Side-chain replacements in an antibody Fv against a plasmid stabilization protein

A surface that mixes aromatic rings with charged groups poses a chemical problem: a binder must cover the nonpolar parts without stripping water from charges it cannot pair. The site considered here, on a plasmid stabilization protein from Methanobacteriaceae, is such a surface. Its strands display aromatic and aliphatic side chains beside glutamates, and the neighboring loops are rich in charged residues.

Target sequence: MNYKLFEHDKAKKFFKKHEKNKKLLLRINKEYKNILKNPFNSAYKELNSVKCPKCHRARVGNYRIIFYISERKGFIEIIDIIPRKDDYKLF

Starting Fv: VH: QVQLVQSGAEVKKPGASVKVSCKGSGYTFKNSEMHWVRQAPGQRLEWIGEIWIQYDITKYNQKFKGRVTLTVDISASTAYMELSSLRSEDTAVYYCARVHLWSAEQIWGQGTLVTVSS VL: DVVMTQSPLSLPVTPGEPASISCRSSQSLLLKTGSHELNWYLQKPGQSPQLLIYGASNRFSGVPDRFSGSGSGTDFTLKISRVEAEDVGVYYCMQSTHDPYTFGQGTKVEIK

Computed backbone of the complex, before any changes:
């Protein structure tokens, strides 16, 4: 299935904040492509969160990409990029 | 407090248009979908369409082909549904509903009665 | 359009007794991942609809555990283990697997 990718403002802010760290941003963009290719990869664990029951996470170095998959609409939304080991803040 | 407040009841003649507003408060307006649903007297609920606010992506029930337009004013935290070429069968209560895709949160407005009569 | 058919359409109940509402779709609501996009709503008298169950079986936040949803494919059920006076109103199933999203006829639950 071909998914369209959308970035939430939080993820865009991450890219702006780290704009000088080109290696990190390239690794994150590579993981975006991996997510699009196989969003249901078993390595992308679900967040067990009441506030984000449909969210998944992908690890990139010291960070996690938080994303949502809409199977019926064919979209993936990148919600946020947060430090590893932080609990995802509920909204 | 999270809530949706809709504009007041309207009476229209056939052939006219109506624009119902839906103002959201207590949450981040642009990071959710706004859905519109109507209920004619004694009838089931009927989905009209949706707008994914952050990305300005709309989807319409084809039943309303060419007669409905969904828009938003993000700075005013307000969604609008405009229905044109009104008919008597468009008499219904029109609801807005905020759907937050990845949290499953959902809230509904109070409803707006639109009456179409000659 | 996917037709959603509820049964019964009217359900008088005695407080404390169980209630069960059936919803059948004219097409399967199953997604490739094994999930179903089927919701249950309650519309209390004079109020807007409120979400009870999403994804066929998941209770929405704040919904009492006396409500449960089950089913798969085309056949779905909402159960209320012990009906309370506050549960009166019209119950709707809704599918969002297929365009356009469609609702059932509603099941009116009332105290007899």

All structures and effects on binding below are computed rather than measured, with each outcome reflecting how a structure prediction rates the interface. Numbering is sequential along each chain and follows no antibody scheme. Binder residues carry the prefix VH or VL, and residues without a prefix belong to the target. Each step is made on the best design so far and compared with it.

1. VH p.Tyr55Trp is predicted to be strongly deleterious. In the starting design, this CDR-H2 tyrosine lies against target Phe6, Glu7 and Glu77, and hydrogen-bonds to Glu77 and the backbone of Glu7. With tryptophan, the complex cannot be modelled reliably. The larger indole has no hydroxyl and probably cannot reproduce that polar arrangement, so tyrosine stays.

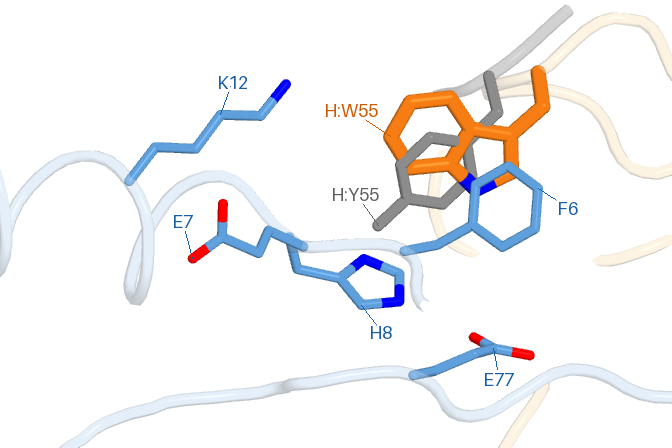
VH p.Tyr55Trp near Phe6, Glu7, His8 and Glu77, with the old side chain gray, the new one orange and target residues blue. Only one of the repeated predictions is pictured each time, with dashes for its possible hydrogen bonds; the text counts only contacts that most of the models share.

2. VH p.Trp52Val + p.Trp102Leu scores far below the starting design. VH Trp52 in CDR-H2 covers Phe6 and Phe75, while VH Trp102 in CDR-H3 meets Cys52, Cys55, Tyr68, Ile79 and Phe91. The variant has no dependable binding mode. Smaller aliphatic groups may leave too much nonpolar surface uncovered, although neither replacement can be blamed individually.

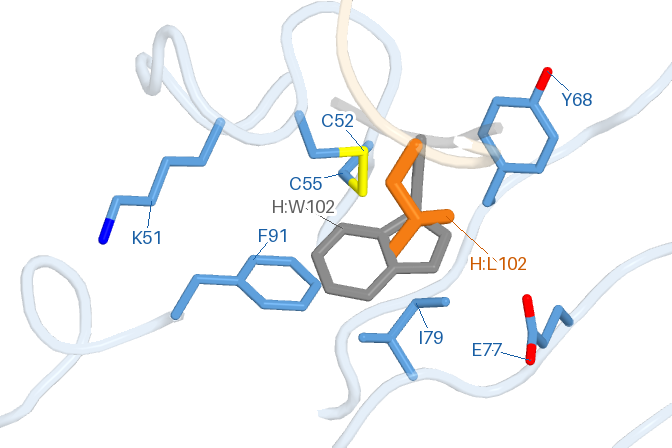
VH p.Trp102Leu with target Cys52, Cys55, Tyr68, Ile79 and Phe91.

3. VH p.Trp52Tyr is computed to be strongly favorable. Tyrosine gives up Phe6 but keeps Phe75, and it both touches and hydrogen-bonds to Glu77. A phenol plausibly suits this boundary between a ring and a carboxylate. Nearby, VH Ile57 reaches Phe75 and VH Glu50 pairs with Arg72, though some VL hydrogen bonds to Glu71 and Arg72 disappear. The replacement is carried forward.

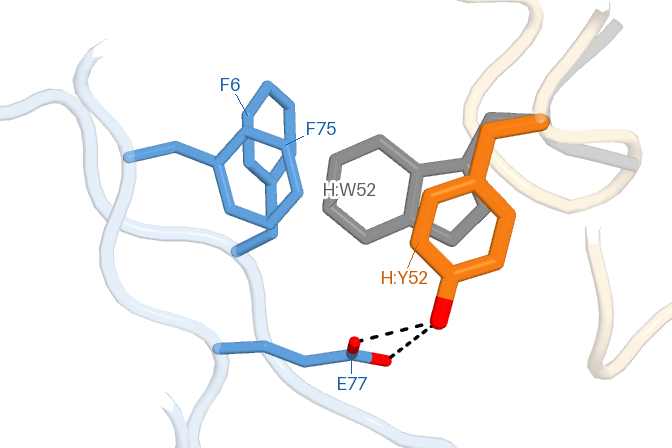
VH p.Trp52Tyr beside target Phe6, Phe75 and Glu77.

4. VH p.Trp102Tyr + VL p.Asp99Ala is expected to hurt greatly. The tryptophan spans a patch that includes Cys52, Cys55, Tyr68 and Ile79, and the CDR-L3 aspartate forms a salt bridge with Arg72. Shrinking the ring and removing the charge together leave the Fv without a credible placement, and the two costs cannot be separated here.

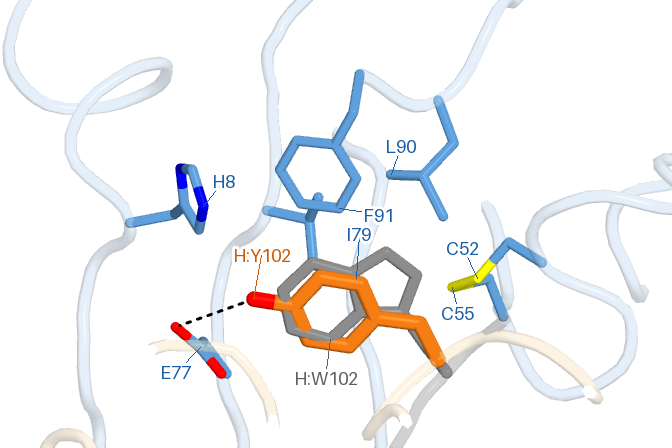
VH p.Trp102Tyr among target His8, Cys52, Cys55, Glu77 and Ile79.

5. VH p.Leu101Phe is computed to be highly unfavorable. This CDR-H3 leucine rests on Tyr68. Phenylalanine is also hydrophobic, yet it yields no trustworthy model of the complex. One reasonable inference is that the space beside Tyr68 cannot accommodate a broad, rigid aromatic ring.

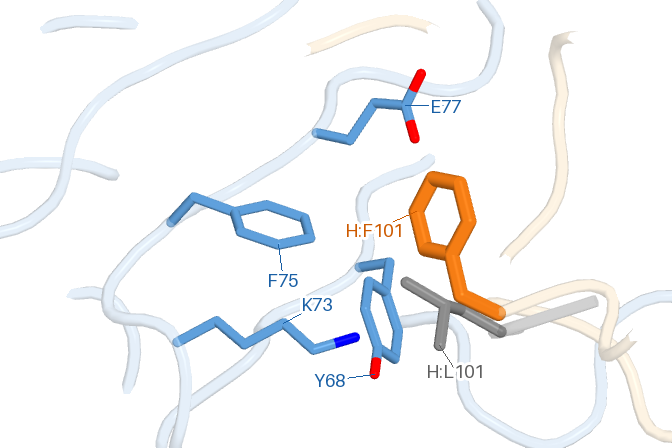
VH p.Leu101Phe near target Tyr68, Lys73, Phe75 and Glu77.

6. VH p.Leu101Gln scores below the best design so far. Glutamine keeps the contact with Tyr68 and adds a hydrogen bond to it. However, VH Tyr52 and VH Trp102 lose packing against Glu77, even as the tryptophan gains a hydrogen bond there. The new bonds may not repay the looser fit and the cost of desolvating an amide. Leucine is retained.

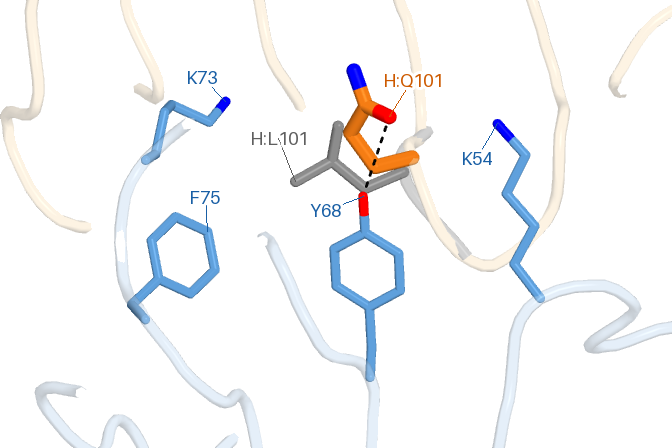
VH p.Leu101Gln with target Lys54, Tyr68, Lys73 and Phe75.

7. VH p.Asn31Asp + VL p.Asp99Leu is predicted to be beneficial. In CDR-H1, simple contact with His8 becomes a hydrogen bond, for which a carboxylate is a good acceptor. The VL leucine only grazes Arg72 and Lys73, and Arg72 loses its salt bridges to VL Asp99 and VH Glu50. The bond to His8 might offset those losses, but neither replacement is tested alone. Both are carried forward.

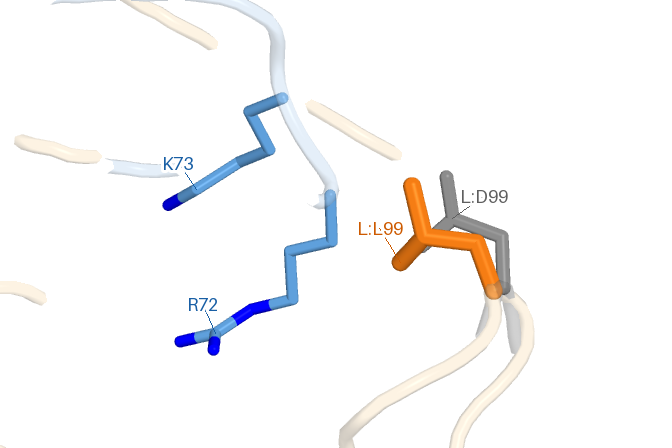
VL p.Asp99Leu beside target Arg72 and Lys73.

8. VH p.Trp102Arg + VH p.Ala104Gly + VL p.Tyr101Leu is expected to hurt. Arginine still reaches Cys52, Cys55, Tyr68 and Ile79 and forms a salt bridge with Glu77, but it loses His8 and the backbone hydrogen bond with Lys54. Glycine gives up a marginal contact with Lys54, and the VL leucine touches Arg72 without the tyrosine's hydrogen bond. The added ion pair is apparently too little to carry this combination.

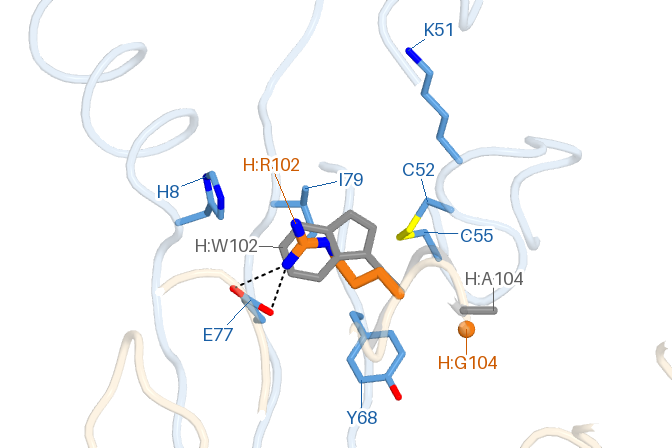
VH p.Trp102Arg + p.Ala104Gly near target Cys52, Cys55, Tyr68 and Glu77.

9. VH p.Trp102Tyr, now on its own, is predicted to be deleterious. Tyrosine preserves the contacts with Cys52, Cys55, Tyr68 and Ile79, but those with His8, Glu77 and the Lys54 backbone vanish. In this setting the smaller ring seems to cover the center of the patch while missing its edges. Tryptophan stays.

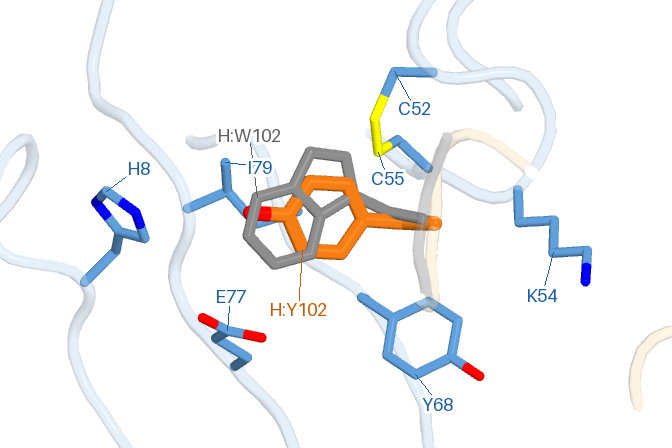
VH p.Trp102Tyr with target His8, Cys52, Lys54, Tyr68 and Glu77.

10. VH p.Asp31Leu + p.Glu50Tyr + p.Leu101Tyr scores far below the best design so far. These replacements remove the carboxylates that engage His8 and Lys73, and put a ring where leucine meets Tyr68 and Phe75. No reliable complex emerges. Crowding at VH position 101 would agree with step 5, although the lost polar partners could matter as well.

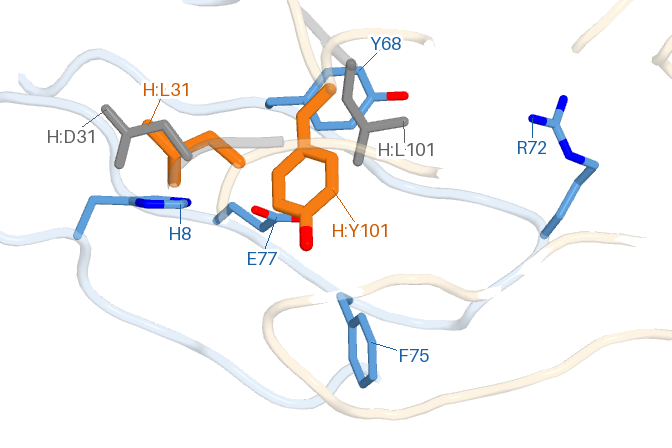
VH p.Asp31Leu + p.Leu101Tyr near target His8, Tyr68 and Phe75.

11. VH p.Asp31Thr + p.Tyr55Val is computed to be strongly unfavorable. Threonine touches His8 without bonding to it. Valine lies against Phe6, Phe75 and Glu77 but cannot make the tyrosine's hydrogen bonds to Glu77 and the backbone of Glu7 and His8. The salt bridge from VH Lys30 to Asp9 also breaks. Together with step 1, this suggests that nonpolar contact alone is insufficient at VH position 55.

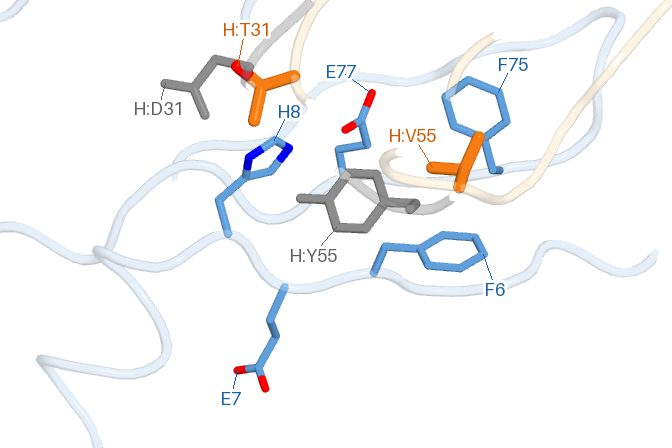
VH p.Asp31Thr + p.Tyr55Val with target Phe6, Glu7, His8 and Glu77.

12. VH p.Asp31Asn + VL p.Tyr54Phe + VL p.Tyr101Phe is predicted to be severely deleterious. Asparagine retains only a faint contact with His8. The framework ring at VL position 54 shifts from Lys54 to Pro53, and VL Phe101 meets Arg72 without a hydrogen bond. VH Tyr55 also loses its bond to the His8 backbone. Each replacement nearly preserves shape, so accumulated polar losses are a likely explanation.

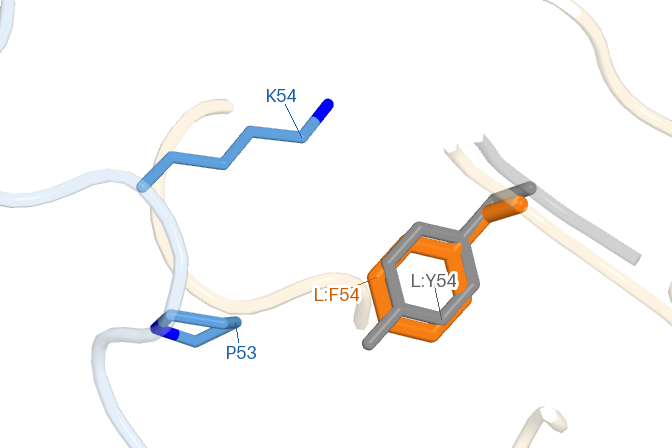
VL p.Tyr54Phe beside target Pro53 and Lys54.

13. VH p.Tyr52Gly + VH p.Leu101Lys + VL p.Tyr54Thr is expected to hurt badly. Glycine abandons Phe75 and Glu77, and threonine no longer holds Lys54. The new lysine pairs with Glu77 and bonds to Tyr68 through its backbone, but lacks the leucine's packing against Tyr68 and Phe75. Uncovering these aromatic residues probably outweighs the polar gains.

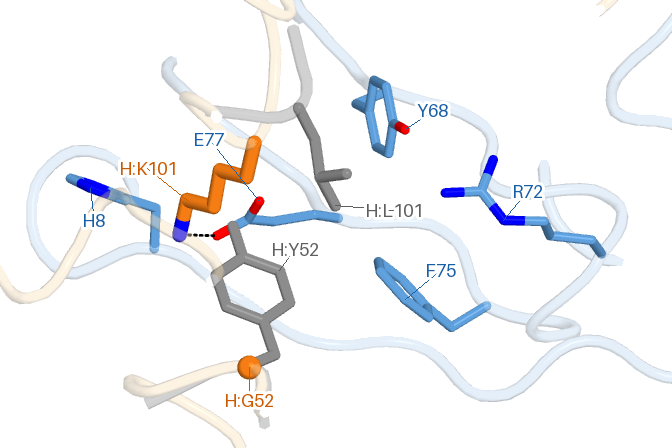
VH p.Tyr52Gly + p.Leu101Lys near target Tyr68, Phe75 and Glu77.

14. VH p.Leu101Pro + VL p.Lys32Arg is predicted to be neutral. Proline keeps Tyr68 and adds a hydrogen bond to it from the binder backbone, while losing Phe75. In CDR-L1, arginine reproduces the lysine's contacts with Phe40 and Glu71. VH Trp102 gains a hydrogen bond to Glu77 as VH Asp31 loses its bond to His8, so gains and losses may cancel. Neither replacement is adopted at this step.

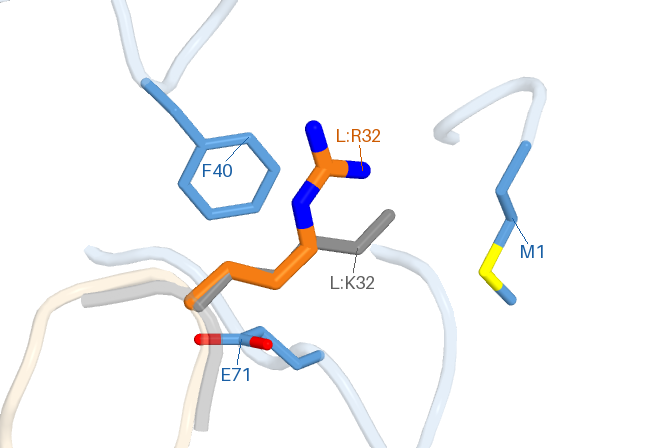
VL p.Lys32Arg with target Met1, Phe40 and Glu71.

15. VH p.Leu101Pro + VL p.Leu99Asp + VL p.Tyr101Leu scores above the best design so far. Proline sits against Tyr68, and again VH Trp102 bonds to Glu77 while VH Asp31 loses its bond to His8. Arg72 regains salt bridges with VL Asp99 and VH Glu50, and VL Leu101 touches it without the former hydrogen bond. Since proline was part of a neutral pair in step 14, the remodelled surroundings of Arg72 may contribute, though no single cause is isolated. All three replacements are carried forward.

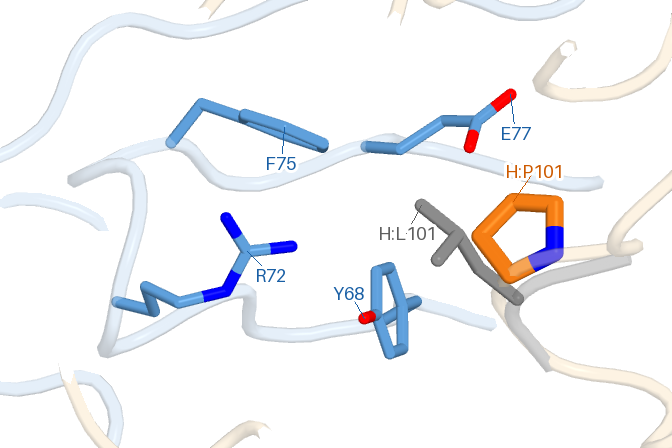
VH p.Leu101Pro near target Tyr68, Arg72, Phe75 and Glu77.

16. VH p.Gln54Lys + VH p.Trp102Tyr + VL p.Thr97Val scores about level with the best design so far. Where glutamine merely skims the target, lysine hydrogen-bonds to His8 and forms a salt bridge with Asp9. Tyrosine covers the tryptophan's nonpolar patch and touches Glu77 without bonding to it, while VL position 97 stays at the fringe of Arg72. The lysine may compensate for a ring change that was unfavorable in step 9. The set is not kept.

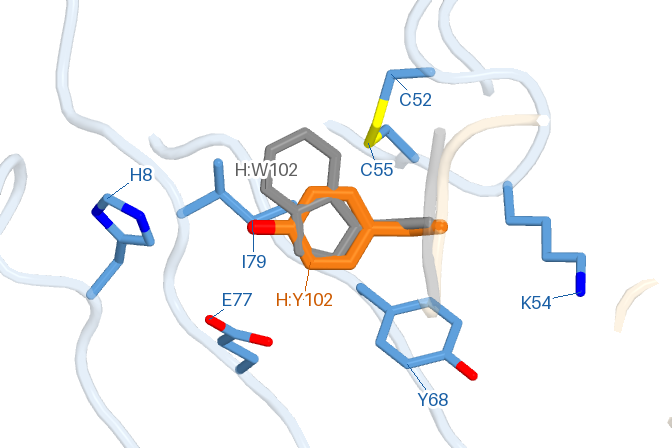
VH p.Trp102Tyr among target Cys52, Cys55, Tyr68, Glu77 and Ile79.

17. VL p.Asp99Glu is computed to be neutral. Glutamate lies against Arg72 and forms a salt bridge with it, just as aspartate does. The flexible ion pair appears to tolerate an extra methylene group without profiting from it, and aspartate remains.

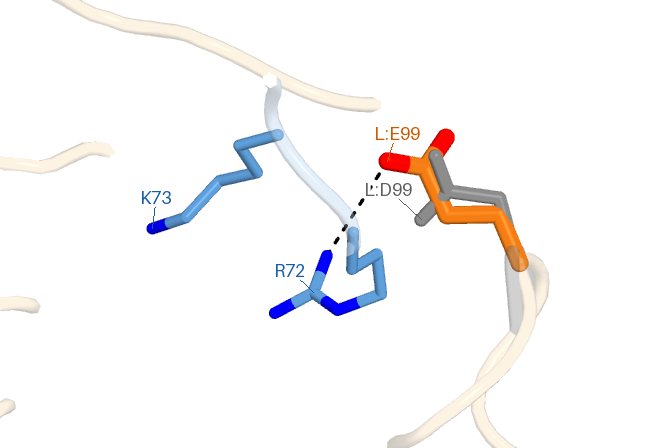
VL p.Asp99Glu beside target Arg72 and Lys73.

18. VL p.Thr33Ile is expected to make little difference. Both β-branched residues contact Phe40 and His56 from CDR-L1. The hydrogen bond to Glu71 comes from the binder backbone and survives the replacement, which suggests that the threonine hydroxyl is dispensable here. The design is left unchanged.

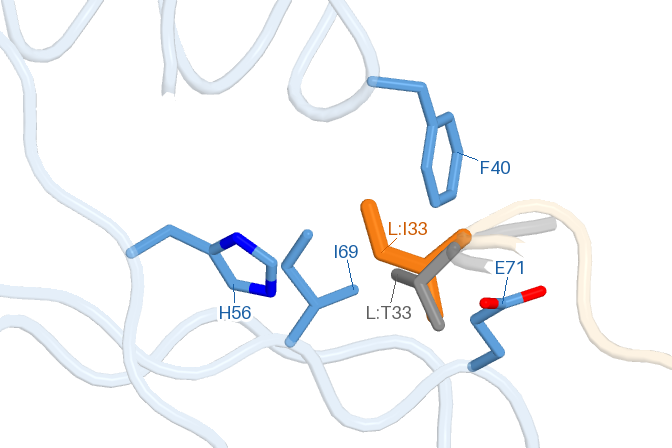
VL p.Thr33Ile with target Phe40, His56, Ile69 and Glu71.

The best design overall is that of step 15, whose predicted interface scores far above the starting one. It differs from the start by VH p.Asn31Asp + VH p.Trp52Tyr + VH p.Leu101Pro + VL p.Tyr101Leu.

Final Fv: VH: QVQLVQSGAEVKKPGASVKVSCKGSGYTFKDSEMHWVRQAPGQRLEWIGEIYIQYDITKYNQKFKGRVTLTVDISASTAYMELSSLRSEDTAVYYCARVHPWSAEQIWGQGTLVTVSS VL: DVVMTQSPLSLPVTPGEPASISCRSSQSLLLKTGSHELNWYLQKPGQSPQLLIYGASNRFSGVPDRFSGSGSGTDFTLKISRVEAEDVGVYYCMQSTHDPLTFGQGTKVEIK

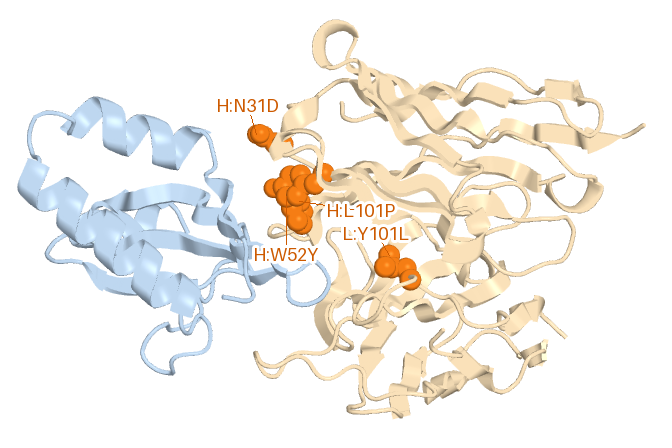
The whole final complex, with the target pale blue, the binder pale orange and side chains that differ from the start shown as orange spheres.

Against this target, the predictions favor aromatic side chains that cover the strands and also donate hydrogen bonds to Glu77. VH Tyr52 does so beside Phe75 and is the only gain traced to a single replacement. VH Tyr55 covers Phe6 and also bonds to the target backbone, while VH Trp102 spans Cys52, Cys55, Tyr68 and Ile79. Next to Tyr68, VH position 101 is best served by a compact nonpolar residue such as proline or leucine.

Around this center, the favored design matches charges. VH Glu33, VH Glu50 and VL Asp99 face the loop bearing Arg72 and Lys73, VL Glu37 pairs with Lys54, and VH Lys30 pairs with Asp9. CDR-L1 holds Glu71 through its backbone and tolerates the side-chain changes tried there, and either acidic residue serves at VL position 99.

The predictions argue against replacing either CDR-H2 tyrosine, giving up VH Trp102 without compensation, or placing an aromatic or long polar side chain at VH position 101. An extra hydrogen bond or salt bridge is not expected to help when the aromatic center loses its fit in exchange.